# Minibinder variants against a Shewanella YbaY family lipoprotein

A tyrosine on an exposed β-strand marked the centre of the binding site on the target, a YbaY family lipoprotein from Shewanella. All structures and changes in binding described here were computational predictions, and none was measured in the laboratory.

Target sequence: MRQILLAAAMLVGLSACQSADDKLTISGEVFYKQRIALPADSVIKIQLQDVSLQDVAAKVVAEYQLSPATGMTQFEFVLPHDAFIAGHTYAISAKITAQDTLWFINARSYQVDVTDPKPIKVLLDLVKK

Starting 63-residue minibinder: GWRLRIVLRIRDRAGRYIRFEYRQDRPRERTEAEARRFLAKLLAPLRRFDVASLEIIIEVTEQ

That tyrosine, target Y64, lay against binder I18 and F20. The binder's second strand paired with the target strand through backbone hydrogen bonds to target V61, E63, Q65 and S67. Its first helix covered target V78 and P80, with salt bridges on either side. Each round was compared with the reference, the best design up to that point. Below, residues belong to the binder unless assigned to the target.

## Round 1: Y17R+I18Q

On strand 2, Y17 rested against target S67 and shared a backbone hydrogen bond with it, while I18 contacted target Y64 and L66. With Y17R+I18Q, affinity was predicted to fall sharply. The binder shifted, and both new residues only grazed target S67 and P68. Replacing a hydrophobic contact with a polar amide was a plausible cause, although this round did not separate the two mutations.

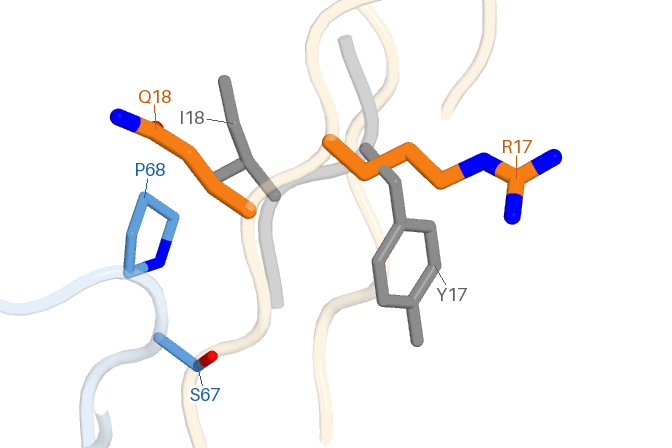
Y17R+I18Q near target S67 and P68, with the old binder overlaid on the new pose, old side chains in gray, new ones in orange and target residues in blue. These views use one predicted model apiece and draw its polar contacts as dashes; some don't hold up in repeat predictions, and the text doesn't count them.

## Round 2: Y17H

Y17H put a smaller aromatic ring in place of the tyrosine lying against target S67. Computed binding was essentially unaltered, and the starting design remained the reference. H17 kept the backbone hydrogen bond in a shifted pose but lost the packing contact, which suggested that this contact was dispensable.

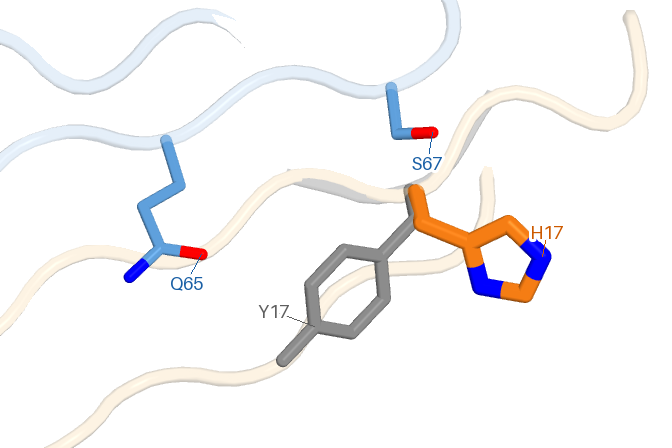
Y17H beside target Q65 and S67.

## Round 3: Y17L

Y17L exchanged the same tyrosine at target S67 for an aliphatic side chain. This variant was predicted to bind worse and was set aside. As with histidine, the pose moved and only the backbone hydrogen bond remained, so the contacts did not explain why leucine fared differently.

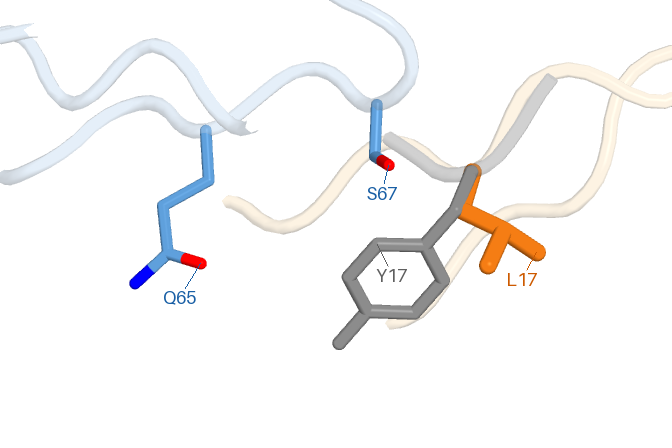
Y17L beside target Q65 and S67.

## Round 4: K41I

K41, on helix 1, formed a salt bridge with target D22 and leaned on target K23. With K41I, the binder's modelled hold on the target tightened. I41 gave up the salt bridge, stayed against target K23 and added target V78, L79 and P80. Elsewhere, R23 reached target V60, and R26 hydrogen-bonded to the backbone of target D82. Covering the nonpolar patch probably repaid the loss of an ion pair, which is often worth little near water. The K41I variant became the reference.

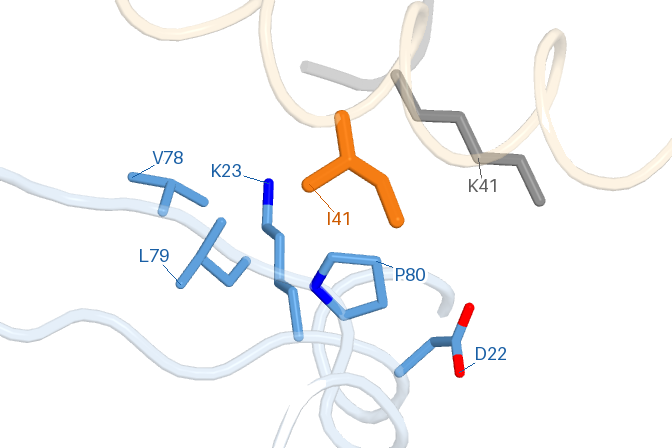
K41I among target D22, K23, V78, L79 and P80.

## Round 5: R19K

R19K shortened a strand 2 residue that formed a salt bridge with target E63 and met target Q65 through both packing and a backbone hydrogen bond. The mutation was estimated to leave binding about the same and was not kept. The pose shifted, and K19 retained both contacts with target Q65 without the salt bridge, which apparently contributed little.

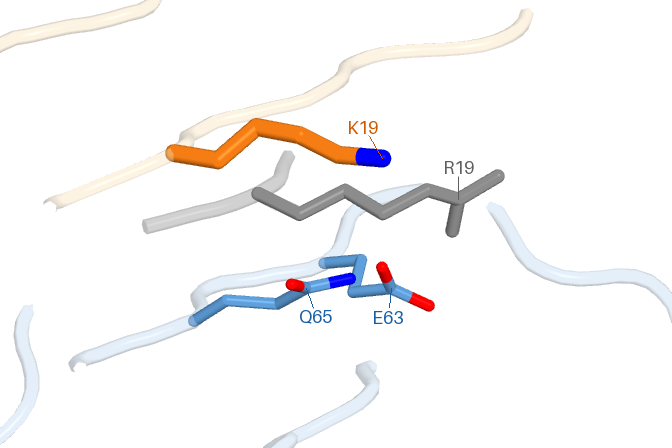
R19K with target E63 and Q65.

## Round 6: Q24R

Q24, late in strand 2, touched target A83. After Q24R, affinity was expected to stay about level, so the reference stood. R24 formed a salt bridge with target D82 and a hydrogen bond to its backbone, while R26 lost its own salt bridge there. One arginine seemed simply to have taken over from the other.

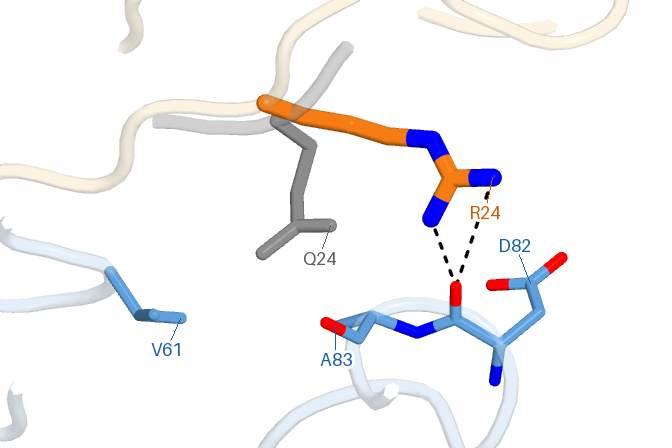
Q24R with target V61, D82 and A83.

## Round 7: R26K

R26K altered the strand 2 arginine that engaged target D82 through packing, a salt bridge and a hydrogen bond to its backbone. The calculation returned similar binding, and the mutation was not adopted. K26 preserved only the salt bridge, implying that the additional contacts of arginine added little.

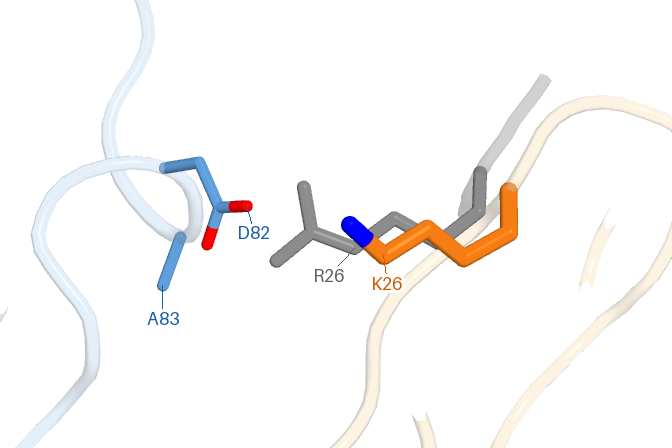
R26K near target D82 and A83.

## Round 8: E21M

E21, in the middle of strand 2, shared a backbone hydrogen bond with target E63, bringing two negative charges close together. The E21M variant was predicted to bind about as well as the reference, which was retained. M21 kept the hydrogen bond and lay against target E63, while R23 lost contact with target V60. Either the repulsion was mild or the lost contact may have offset its removal.

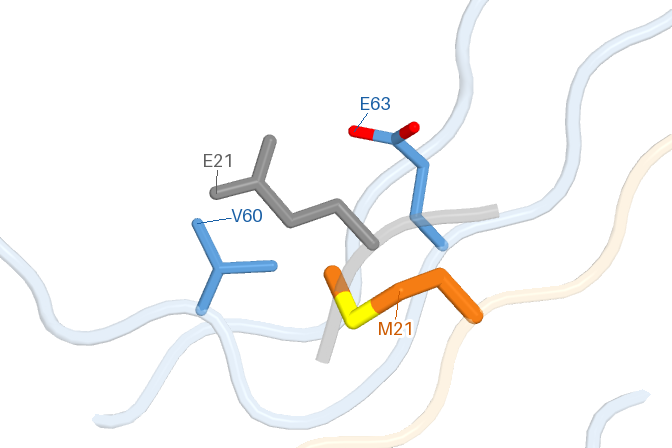
E21M with target V60 and E63.

## Round 9: Q24G+I41E

Q24 touched target A83, and I41 sat against target K23, V78, L79 and P80. With Q24G+I41E, the predicted hold loosened, and both mutations were dropped. G24 made no lasting contact. E41 formed a salt bridge with target K23 and still lay against it, but left the three nonpolar residues. This agreed with the hydrophobic preference seen in round 4, although glycine could also have destabilised the strand.

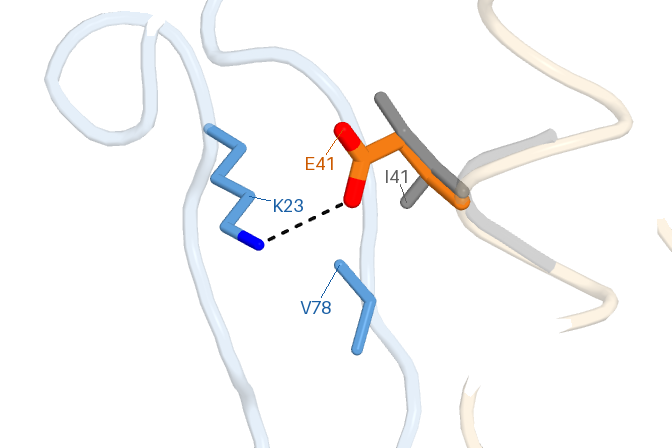
I41E near target K23 and V78, with the old binder overlaid on the new pose.

## Round 10: R16V

R16V placed a short, branched side chain early in strand 2, where arginine had rested on target L66. The mutation was estimated to diminish binding and was not kept. V16 still touched target L66, so the contacts gave no clear cause. The length or charge of arginine may have mattered.

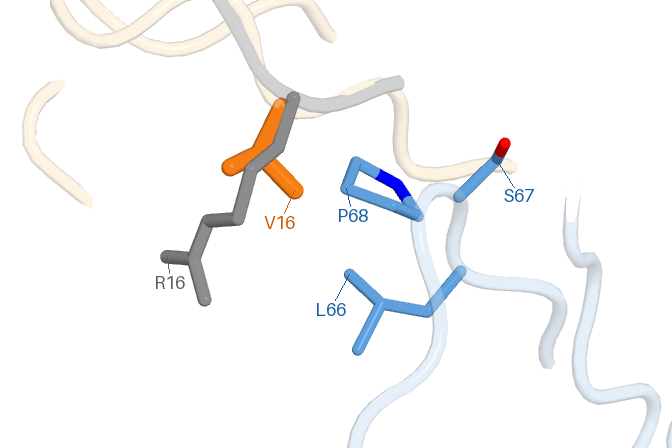
R16V beside target L66, S67 and P68.

## Round 11: E21H

E21H replaced the glutamate whose backbone paired with the like-charged target E63. Affinity was expected to decrease, and E21 was retained. H21 maintained the backbone bond, but the binder moved. F20 gained target F77, while R23 lost target V60 and R26 lost its hydrogen bond to target D82. Because methionine had been tolerated, the fit of the histidine ring was a likelier cause than the loss of charge.

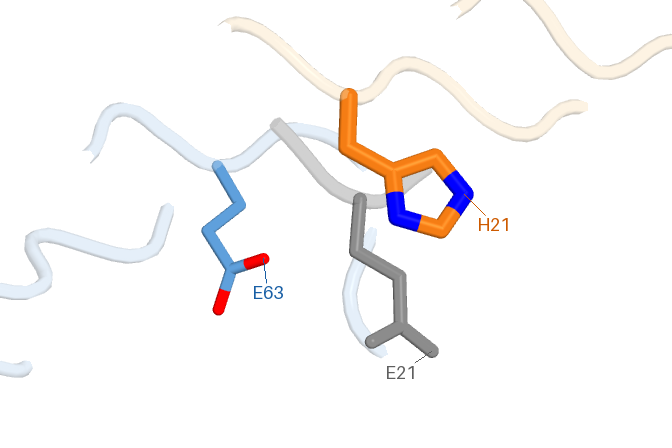
E21H opposite target E63.

## Round 12: Y17L

Y17L was next made in the reference carrying K41I, where Y17 met target S67 only through a backbone hydrogen bond. Computed binding was about the same, and the reference did not change. L17 made the same bond. The contrast with round 3 suggested that the cost of leucine depended on the rest of the interface.

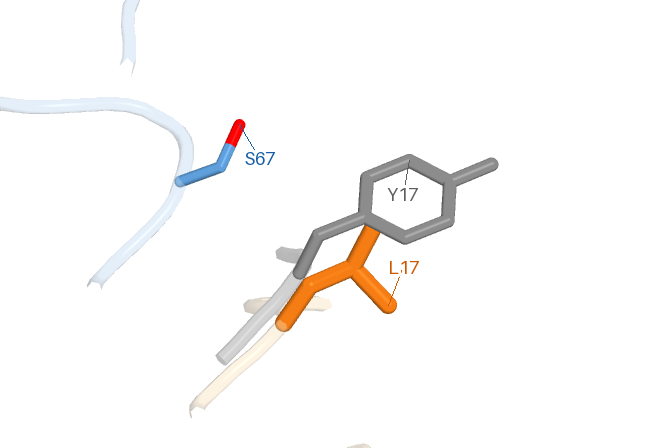
Y17L next to target S67.

## Round 13: F20I

F20I removed the aromatic ring on strand 2 that lay against target Y64. The variant was predicted to bind much like the reference and was not carried forward. I20 also contacted target Y64, so a sizeable aliphatic side chain appeared able to stand in for the ring.

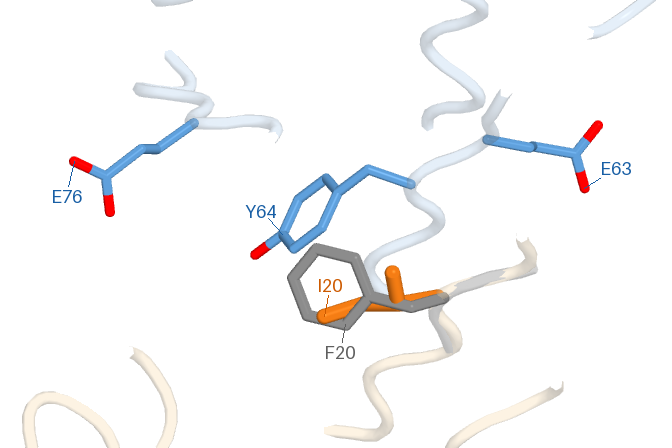
F20I with target E63, Y64 and E76.

## Round 14: R16P

R16P introduced proline in place of the arginine resting on target L66. The modelled hold loosened greatly, and R16 stayed. P16 still touched target L66, and R23 lost target V60, a small change for so large an effect. Proline lacks an amide hydrogen and restricts the backbone, so it probably disturbed the strand in addition to removing whatever arginine had supplied.

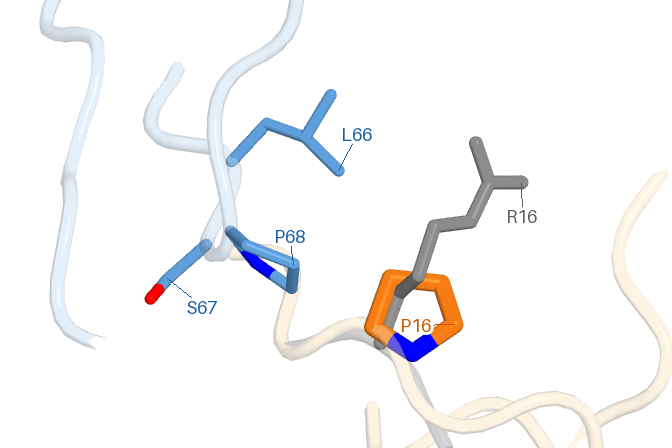
R16P beside target L66, S67 and P68.

## Round 15: L42V

L42V shortened a helix 1 residue that made only glancing contact with target V78 and L79. The mutation was estimated to boost binding. V42 remained just as peripheral, but F20 gained target F77, F38 gained target L79 and A44 gained target V78, while R23 lost target V60. The smaller side chain may have let its neighbours settle closer to the nonpolar patch. K41I+L42V became the reference.

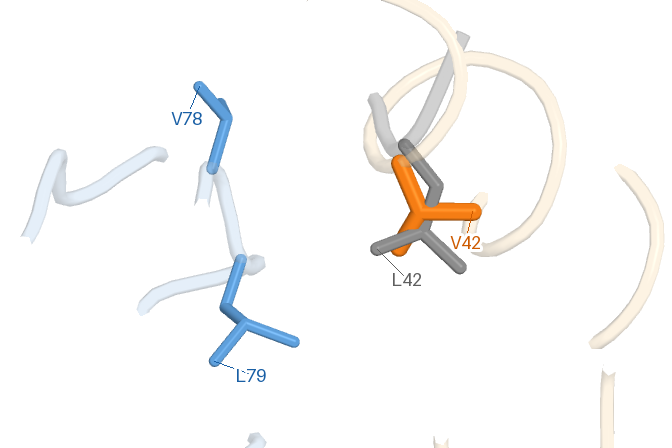
L42V near target V78 and L79, with the old binder overlaid on the new pose.

## Round 16: R48N+L54W

R48, on helix 1, lay against target E76 and formed a salt bridge with it, while L54, on strand 3, brushed target A8 and M10. After R48N+L54W, affinity was predicted to decrease, and neither mutation was kept. N48 made only a hydrogen bond to target E76, and W54 rested on target I4. R37 gained contact with target D22 but lost a salt bridge to target D82. F20 also parted from target F77, and P45 from target E76. Either the lost charge or the added bulk could have been responsible.

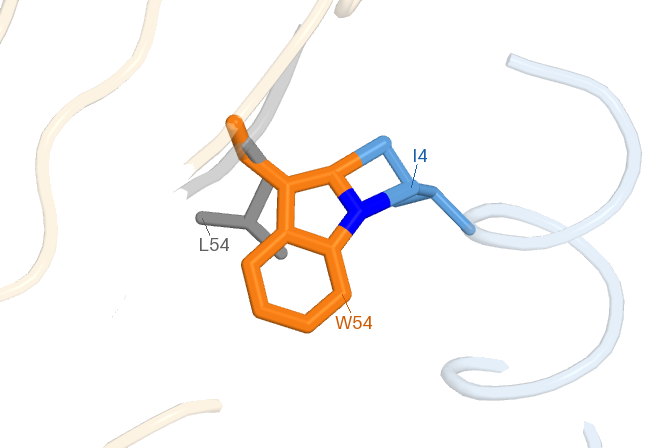
L54W near target I4, with the old binder overlaid on the new pose.

## Round 17: Y17R+R30P

Y17 shared a backbone hydrogen bond with target S67, whereas R30, in a loop, had no persistent target contact. For Y17R+R30P, computed binding was tighter. R17 kept the backbone bond and added packing and a further hydrogen bond to target S67, while P30 stayed clear of the interface. Q24 left target A83 to hydrogen-bond with the backbone and side chain of target D82, whose salt bridges to R26 and R37 were lost.

The gain could have come from the new arginine contacts, a stiffer loop or both. The result also pointed to I18Q as the likelier liability in round 1, though the backgrounds differed. Both mutations entered the reference.

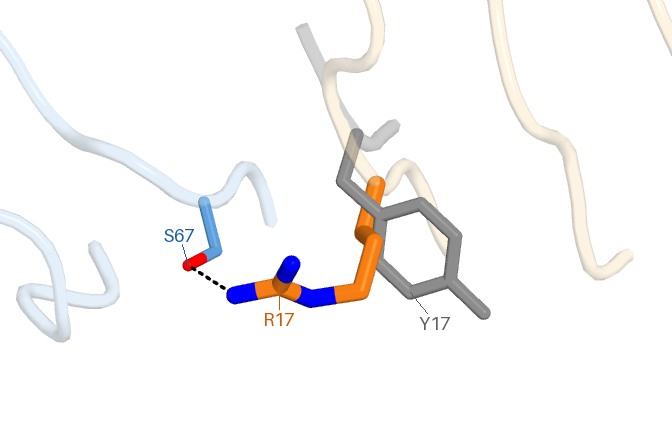
Y17R next to target S67.

## Round 18: Q24N

Q24N removed a methylene group from the glutamine that now hydrogen-bonded to target D82. The variant was predicted to bind about equally well and was not adopted. N24 lost those bonds and only skimmed target A83, and R19 no longer lay against target Q65. The hydrogen bonds from position 24 therefore seemed to contribute little.

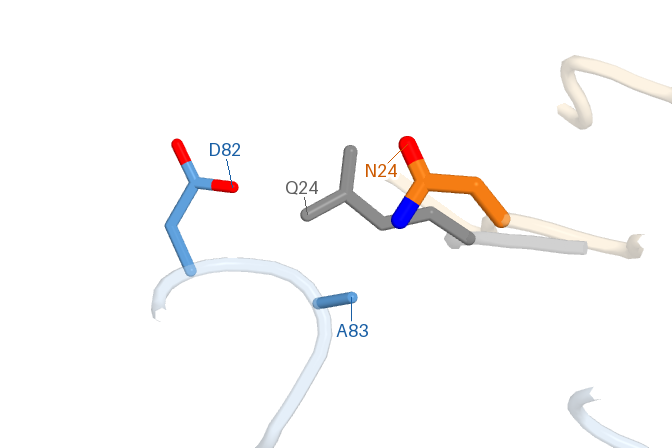
Q24N near target D82 and A83.

## Final design

The best design carried Y17R+R30P+K41I+L42V. It was predicted to bind far better than the starting design, and its interface was modelled with confidence.

Final sequence: GWRLRIVLRIRDRAGRRIRFEYRQDRPREPTEAEARRFLAIVLAPLRRFDVASLEIIIEVTEQ

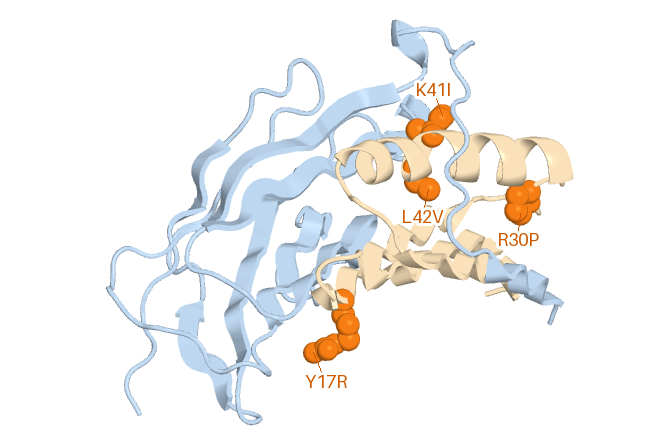
The whole final complex, with the target in pale blue, the binder in pale orange and the side chains that differ from the start as orange spheres.

## What the predictions favored

The predictions favored a binder strand whose backbone, at positions 17, 19, 21 and 23, paired with the target from V61 to S67. Hydrophobic or aromatic side chains at 18, 20 and 22 covered target A62, Y64, L66, F77 and L79, with either phenylalanine or isoleucine serving at 20. Arginine was the best residue tried at 16, and arginine at 17 was favored when combined with proline at 30.

On the helix, the preference was for a hydrophobic residue at 41, facing target V78, L79 and P80, and for valine over leucine at 42. The best design also kept R48 against target E76, although its contribution was never isolated. Polar contacts from positions 19, 24 and 26 to target E63 and D82 could be exchanged with little predicted effect.

The changes to avoid were proline or valine at 16, histidine at 21 and, in the starting background, leucine at 17. A charged residue at 41 was also disfavored, as were R48N+L54W together and, on the evidence of a double mutation, a polar residue at 18. Overall, predicted binding appeared to depend more on an intact strand pairing and well-covered nonpolar surface than on additional salt bridges.